The binder covers a patch of Immunity protein 10, from Actinomycetes, where strands rich in hydrophobic residues meet loops and a helical stretch bearing acidic side chains. It is a nanobody (VHH) with three binding loops, CDR1 to CDR3, and residues are numbered sequentially along each chain, not by an antibody scheme. All structures and outcomes here are computed, so real binding may differ.

Target sequence: MSYRFVARAVGVEIDPDGYFIEAGVAEGPDGSGFVLLFMCDGAEPDEQDVSLGLDTHCVVTADQGTAYGCVREAVLTDDVLRVSLDPSSLDALRLEDAEIEAVLEAPAEDIARFREVLARVLAYGREDARPVRVAI

Starting binder: QVQLQESGGGLVQAGGSLRLSCAASGTTSSFNFYGWYRQAPGKERELVAGIISWGATNYADSVKSRFTISRDNAKNTVYLQMNSLKPEDTAVYYCAAANLLKPYLLYWGQGTQVTVSS

The predicted pose of the binder on its target:
């Protein structure tokens, strides 16, 4: 079963001091409603990150649900973002569905930047925690 | 090196309003989450409201529509506007800050007392 919504907010943030990089989609134009926020560290993982298994991308949801290394597939075609999440992460994400489809209704330049930054986030960290498929 | 300083607590009549402030200082640029928690006597500390980077907010059911969290990035300050206060809102309110990529690092303020009289 999948969950499908229209994302009227599409955006990115790159912390200038390198603490985090994020790309997000939200149902409401003000960032309200259903949210998927994809994040990674701006710096290479350090020894503590590796020892704790935090050398991965991260997903955050509207209810502050948070999971690490949980994206299995991400496909962005025809302005529809399709994300497959690790089902074992659903409780931590506060989600009911592992398959999410976001129809992006945002300016083309915002979608283009989102595509570019999301690709960077999903390539972050240890190889075995990266998605098995990225076509964005 | 991180310090969180709450202010704005006090005694207020039921139905009244208070605005809590949390000023963050030190190496604050890593924070992408701020939250307000509260702890009533004999109860566990609970999340009241949270705000993440990009502006998404989350609220406990017991305070939805009455409380609003907001952030002023220029002042490194997070606010909790509390309206329609009830006696059950009486608690010590704590500001918290974190970088969600490093969940083992959660920083706390000293707390500010809010007392709502009937």
């Amino acid at each position: 079963m999948s969950y499908r919504f229209v994302a009227r907010a599409v955006g990115v943030e790159i912390d200038p001091d390198g603490y985090f990089i994020e790309a997000g989609v939200a149902e409401g134009p003000d960032g309200s409603g259903f949210v998927l926020l994809f994040m990674c560290d701006g710096a290479e993982p350090d020894e503590q990150d590796v020892s704790l298994g935090l050398d991965t991308h991260c997903v955050v949801t509207a209810d502050q649900g948070t999971a690490y290394g949980c994206v299995r597939e991400a496909v962005l075609t025809d302005d529809v973002l399709r994300v497959s999440l690790d089902p074992s992460s659903l409780d931590a994400l506060r989600l009911e569905d592992a398959e999410i489809e976001a129809v992006l209704e945002a300016p083309a330049e915002d979608i283009a930047r989102f595509r570019e930054v999301l690709a960077r986030v999903l390539a972050y960290g240890r190889e075995d925690a990266r998605p098995v498929r990225v076509a964005i | 090196q991180v310090q969180l300083q709450e202010s704005g607590g006090g005694l207020v009549q039921a139905g009244g309003s208070l605005r809590l402030s949390c000023a963050a200082s030190g190496t604050t640029s890593s924070f992408n989450f701020y939250g307000w928690y509260r702890q009533a006597p004999g109860k566990e500390r609970e999340l009241v409201a949270g705000i993440i980077s990009w502006g998404a907010t989350n609220y406990a059911d017991s305070v939805k529509s009455r409380f609003t969290i907001s952030r002023d990035n220029a002042k490194n300050t997070v606010y909790l506007q509390m309206n329609s206060l009830k006696p059950e809102d009486t608690a010590v309110y704590y500001c918290a800050a974190a970088n969600l990529l490093k969940p083992y690092l959660l920083y706390w303020g000293q707390g500010t007392q809010v007392t709502v009289s009937s």

Each mutant is built from, and compared with, the best design so far, called the incumbent.

What happens when binder Ser30 changes to Ile and Thr57 to Leu?

Prediction: The modelled interface improves, and this mutant becomes the incumbent. In CDR1, Ile30 rests against target Tyr19, as serine did. In CDR2, Thr57 only grazes target Ala62 and Gln64, whereas Leu57 forms a backbone-to-backbone hydrogen bond with target Gly31. Framework Tyr37 also gains a hydrogen bond to target Gln64. The new anchoring may explain the gain, though neither substitution is tested alone.

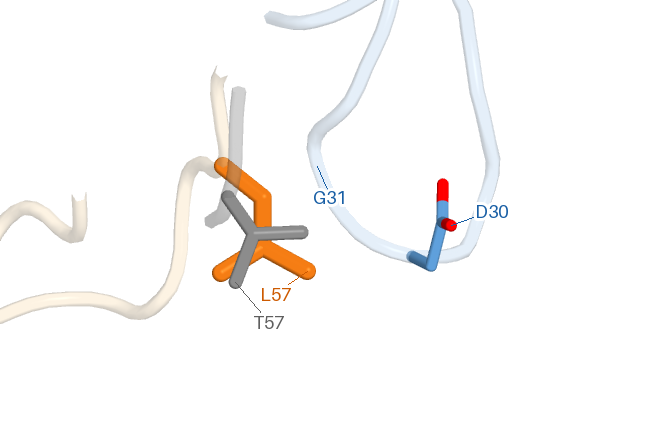
Thr57 to Leu near target Asp30 and Gly31, with the old binder laid onto the new pose, the old side chain gray, the new one orange and target residues blue. Throughout, dashed lines are the polar contacts of just the one model drawn; a bond that most other predictions lack is treated as absent in the text.

How does the binder respond to Ser53 to Asp, Leu100 to Glu and Tyr104 to His?

Prediction: The combination is predicted to be severely damaging, and no reliable bound arrangement emerges. In the incumbent, Ser53 hydrogen-bonds to target Glu22, while in CDR3 Leu100 covers target Met39 and Val60, and Tyr104 meets target Gln48 and Leu52. One new carboxylate would plausibly repel Glu22, and the other would sit on a nonpolar surface.

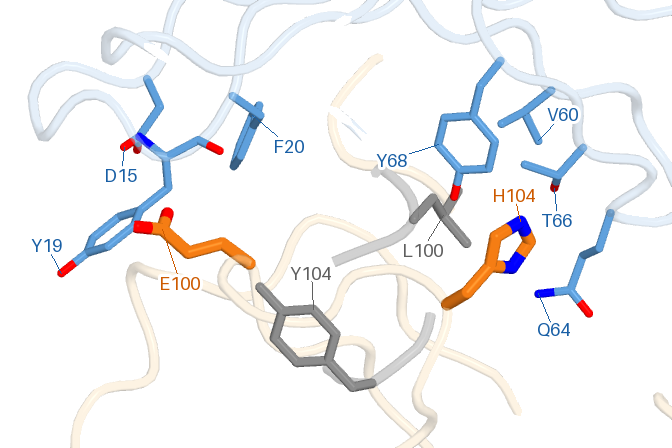
Tyr104 to His and Leu100 to Glu, laid onto the incumbent's pose, with target Tyr19, Phe20, Val60 and Tyr68.

What follows from Ile52 to Thr in CDR2 and Leu101 to Ile in CDR3?

Prediction: Predicted affinity rises, and both substitutions are kept. Ile101 retains leucine's contacts with target Met39 and Cys40 and its backbone hydrogen bond to target Tyr68, and also reaches target Phe20 and Cys58. Thr52 largely gives up isoleucine's contact with target Leu37. The different branching at 101 may fit this hydrophobic patch better, although Thr52 could contribute too.

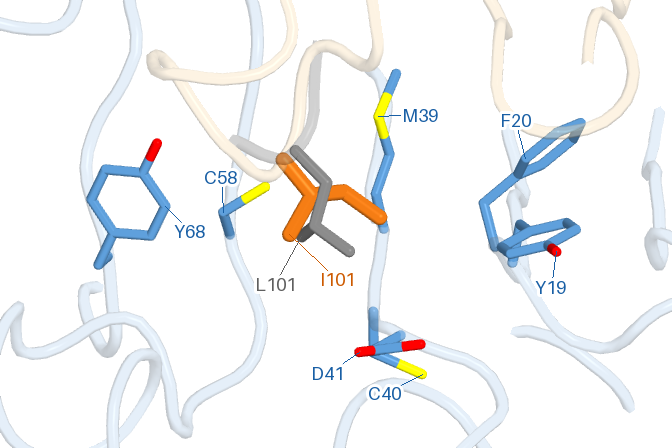
Leu101 to Ile among target Phe20, Met39, Cys40, Cys58 and Tyr68.

What if Ile30 returns to Ser and Leu57 to Thr?

Prediction: Predicted affinity falls sharply. Position 30 touches target Tyr19 either way. Leu57, however, lies along the target's Asp30–Gly31–Ser32 loop, while Thr57 only brushes Gly31 and lacks the backbone bond. Binder Tyr37 and Asn99 also lose hydrogen bonds, to target Gln64 and the Tyr19 backbone respectively. Release of the loop is a likely cause.

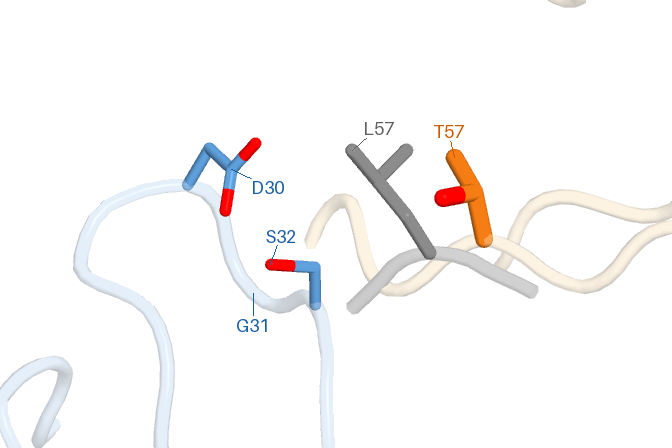
Leu57 to Thr beside target Asp30, Gly31 and Ser32.

How do Leu57 to Pro and Leu100 to Tyr fare together?

Prediction: The modelled interface deteriorates greatly. Tyr100 stays on target Met39 and Val60 and adds hydrogen bonds to target Gln64 and, through its backbone, Tyr68. Pro57 keeps only a faint contact with target Asp30, and binder Ile101 leaves target Cys58. The new bonds apparently cannot offset the losses.

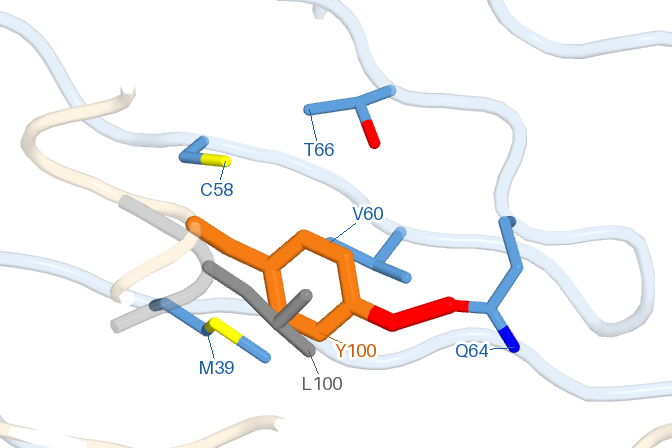
Leu100 to Tyr near target Met39, Val60 and Gln64.

What is the effect of Ile30 to Leu, Leu57 to Ser and Tyr104 to Asn?

Prediction: Predicted affinity is much lower. Leu30 still meets target Tyr19, but Ser57 merely skims the target's Gly31 loop. Tyr104 lies against target Gln48, Leu52 and Leu54 and hydrogen-bonds to Asp49, whereas Asn104 finds no lasting partner. Both small polar replacements probably offer too little surface.

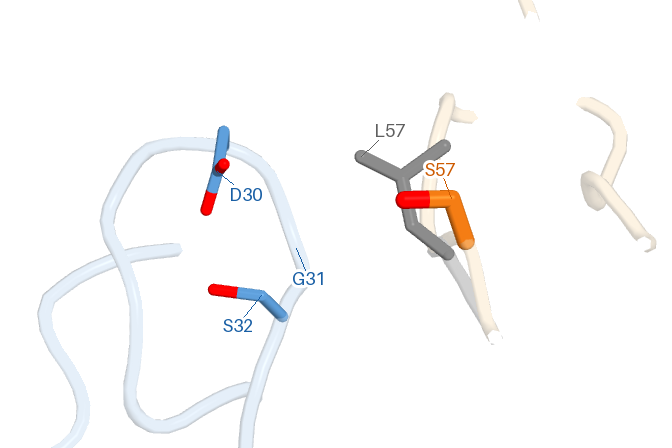
Leu57 to Ser beside target Asp30, Gly31 and Ser32.

What about Leu57 to Thr, Ile101 to Leu and Tyr104 to Glu?

Prediction: This mutant is predicted to be highly damaging and cannot be placed reliably on the target. It alters the residues holding the target's Gly31 loop, hydrophobic patch and helix at once. Thr57 and Leu101 coexist in the starting complex, which casts suspicion on Glu104, a negative charge that would lie near target Asp49.

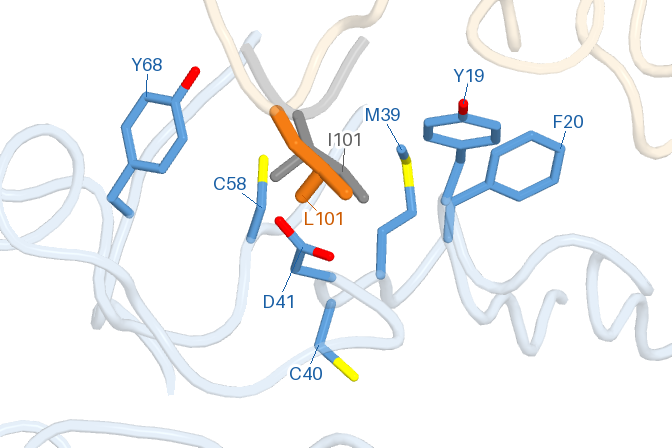
Ile101 to Leu with target Phe20, Met39, Cys40 and Cys58.

What comes of Asn58 to Ser, Ala98 to Leu and Leu100 to Gln?

Prediction: The trio is predicted to be advantageous and is carried forward. Ser58 preserves asparagine's hydrogen bond to the backbone of target Ala62. Leu98 just reaches target Gln64, where alanine had no stable contact. Gln100 covers target Met39 and Val60 as leucine did, perhaps with its methylene groups. Meanwhile binder Ser53 trades target Phe20 and Glu22 for Glu13, and Tyr104 loses its bond to target Asp49. These contacts do not clearly explain the gain.

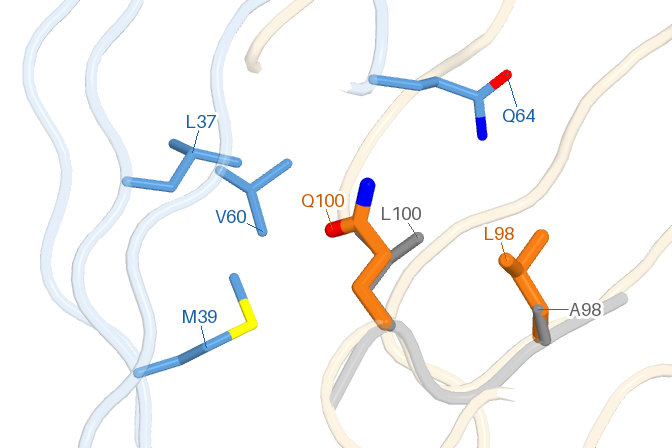
Leu100 to Gln and Ala98 to Leu near target Leu37, Met39, Val60 and Gln64.

How does CDR2 take Ser53 to Gln and Gly55 to Lys?

Prediction: Predicted affinity falls. Gln53 adds target Phe20 to serine's contact with Glu13. Lys55 hydrogen-bonds to the backbone of target Pro29, where glycine only brushed Asp30 and Gly31. Between them, binder Trp54 gains packing but loses its hydrogen bond to target Glu22, suggesting that larger neighbours shift the tryptophan.

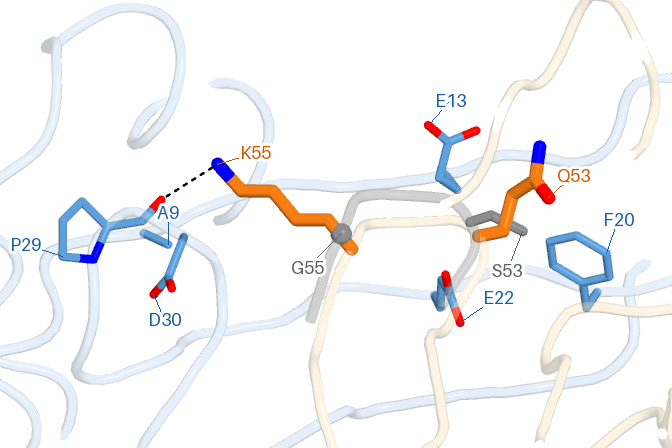
Ser53 to Gln and Gly55 to Lys with target Glu13, Phe20, Glu22 and Pro29.

What results from Ser29 to Arg, Ser53 to Ala and Trp54 to Phe?

Prediction: The modelled interface deteriorates. Arg29 turns a hydrogen bond with target Asp17 into a salt bridge, and Ala53 touches target Phe20 as well as Glu13. Like tryptophan, Phe54 lies across target Ala9, Val10, Gly11, Gly24, Val25 and Leu37, but it bonds to Glu22 only through its backbone. Losing the broad indole ring and its hydrogen-bond donor may outweigh the salt bridge.

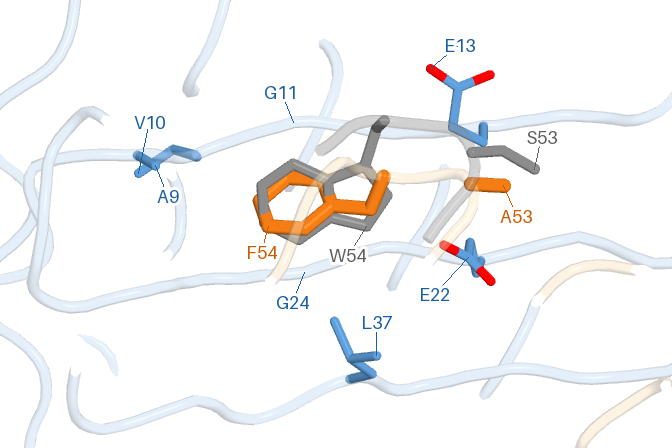
Trp54 to Phe and Ser53 to Ala with target Ala9, Gly11, Glu13, Glu22 and Gly24.

What if Leu57, Ser58 and Lys102 each change to Tyr?

Prediction: Predicted affinity is far lower, with no dependable model of the complex. In the incumbent, Lys102 forms salt bridges with target Asp41 and Asp49, which neutral tyrosine cannot reproduce. Adjacent rings at 57 and 58 may also crowd the backbone bonds to target Gly31 and Ala62.

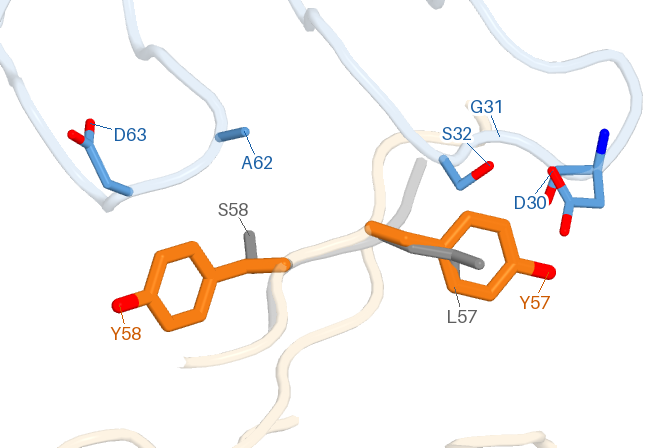
Leu57 to Tyr and Ser58 to Tyr, laid onto the incumbent's pose, near target Gly31, Ala62 and Asp63.

How does CDR1 respond to Thr27 to Ile and Ile30 to Met?

Prediction: The pair is predicted to be tolerated, with about the same result, so the incumbent stays. Position 27 remains at the fringe of target Tyr19, and Met30 takes over isoleucine's contact with that residue. This part of the interface seems permissive.

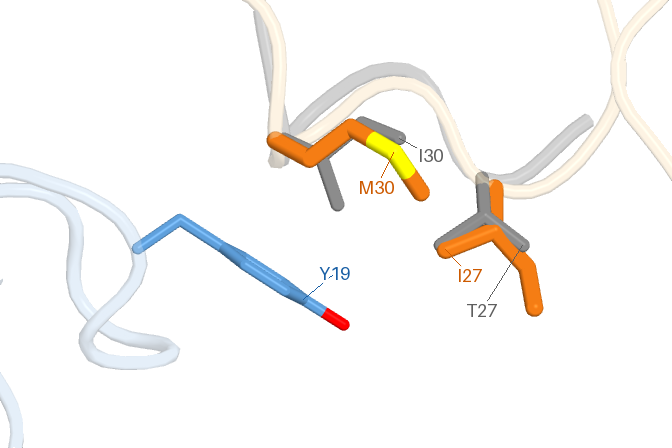
Ile30 to Met and Thr27 to Ile beside target Tyr19.

What happens with Phe31 to Trp and Trp54 to Arg?

Prediction: Predicted affinity drops steeply, and the binder's placement becomes uncertain. Phe31 has only marginal contact with target Phe20, while Trp54 spans a wide strand surface, so its loss is the likelier cause. The target's glycines there leave room for a flat ring, which a flexible, charged arginine probably replaces poorly.

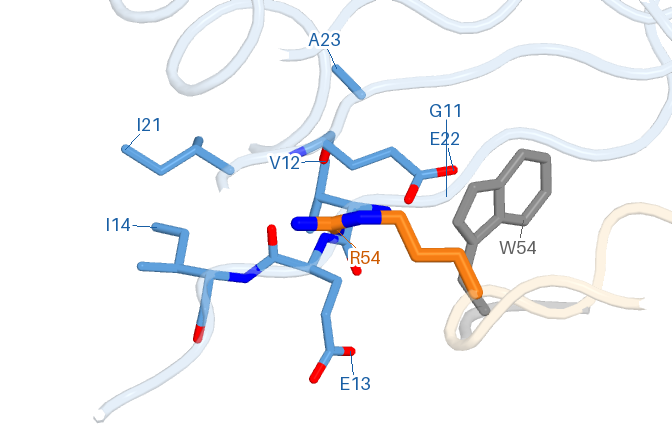
Trp54 to Arg, laid onto the incumbent's pose, near target Gly11, Glu13 and Glu22.

Where do Phe31 to Leu and Leu57 to Pro lead?

Prediction: The modelled interface deteriorates severely. Position 31 hardly engages target Phe20 with either side chain. Pro57 loses leucine's packing along the target's Gly31 loop, together with the backbone bond. Proline restricts the backbone and lacks an amide hydrogen, but threonine and serine lose this bond too, so leucine's side chain may be what holds the backbones together.

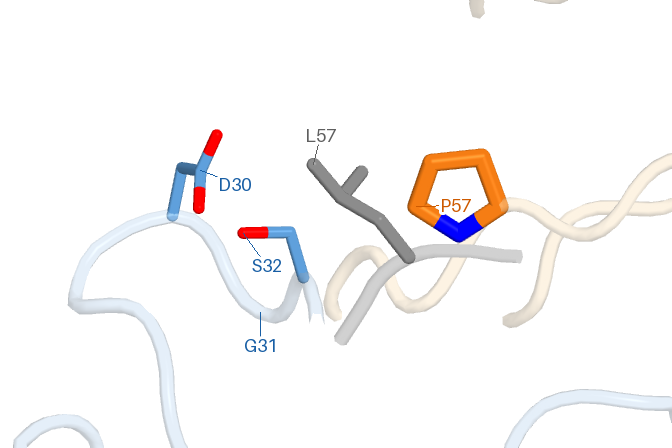
Leu57 to Pro beside target Asp30, Gly31 and Ser32.

What do Phe31 to Leu, Thr52 to Trp and Asn99 to Ile bring?

Prediction: Together they are predicted to be strongly damaging. Leu31 stays peripheral. Trp52 presses on target Leu37 and Ala62, where threonine made little contact, but binder Trp54 leaves target Ala9 and Val10. Ile99 meets target Tyr19 and Phe20 without asparagine's hydrogen bond to the Tyr19 backbone. The added packing seems to displace more useful interactions.

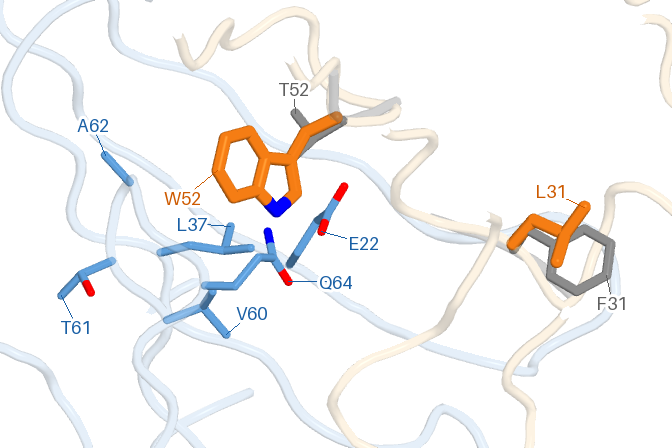
Thr52 to Trp and Phe31 to Leu with target Glu22, Leu37 and Ala62.

How do Phe33 to Val and Gly55 to Tyr affect the complex?

Prediction: Predicted affinity is much lower. The shorter Val33 nearly loses phenylalanine's contact with target Gln64, and Tyr55, like glycine, only grazes target Asp30. Binder Trp54 also stops packing against target Glu22, and Leu57 against target Asp30. Glycine may permit a CDR2 shape that seats both residues.

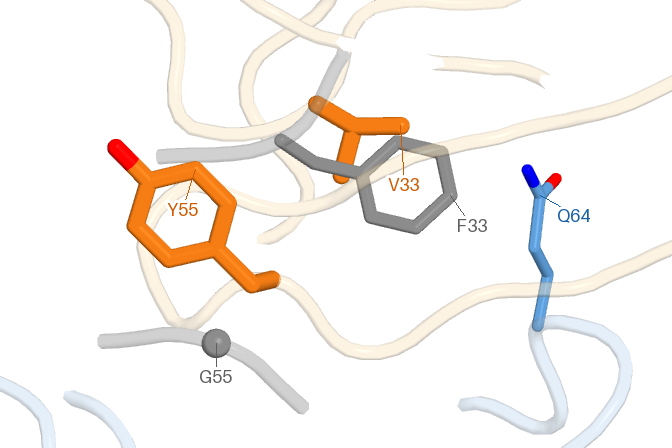
Gly55 to Tyr and Phe33 to Val with target Gln64.

The best design overall carries Ser30 to Ile, Ile52 to Thr, Thr57 to Leu, Asn58 to Ser, Ala98 to Leu, Leu100 to Gln and Leu101 to Ile. Its interface is modelled with confidence, and its predicted affinity is far higher than the starting binder's.

Final binder: QVQLQESGGGLVQAGGSLRLSCAASGTTSIFNFYGWYRQAPGKERELVAGITSWGALSYADSVKSRFTISRDNAKNTVYLQMNSLKPEDTAVYYCAALNQIKPYLLYWGQGTQVTVSS

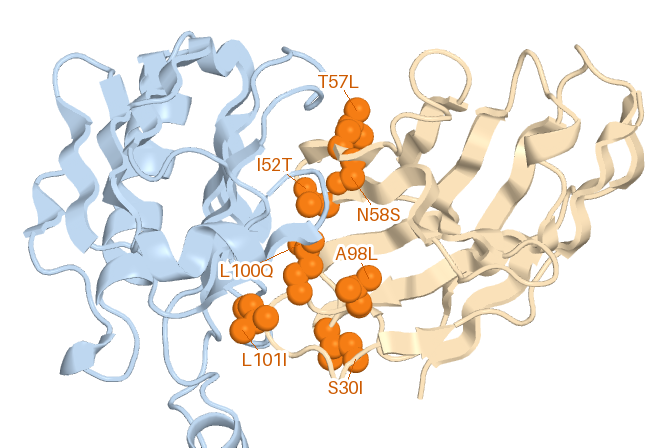
The whole final complex, with the target pale blue, the binder pale orange and side chains that differ from the start as orange spheres.

Against this target, the predictions favor Trp54 across the glycine-bearing strands, Leu57 pairing its backbone with the target's Gly31 loop, and a branched hydrophobic Ile101 on target Phe20, Met39, Cys40 and Cys58. They also favor keeping a positive Lys102 beside target Asp41 and Asp49, an aromatic Tyr104 against the helix, and hydrogen-bonding side chains at binder positions 37, 58 and 99. Binder position 30 accepts isoleucine or methionine, and position 100 leucine or neutral glutamine. Because substitutions always come in groups, these assignments remain inferences. On the same evidence, the predictions disfavor acidic side chains at binder positions 53, 100 and 104, proline or small polar residues at 57, replacement of Trp54, and large side chains beside it at 52 or 55.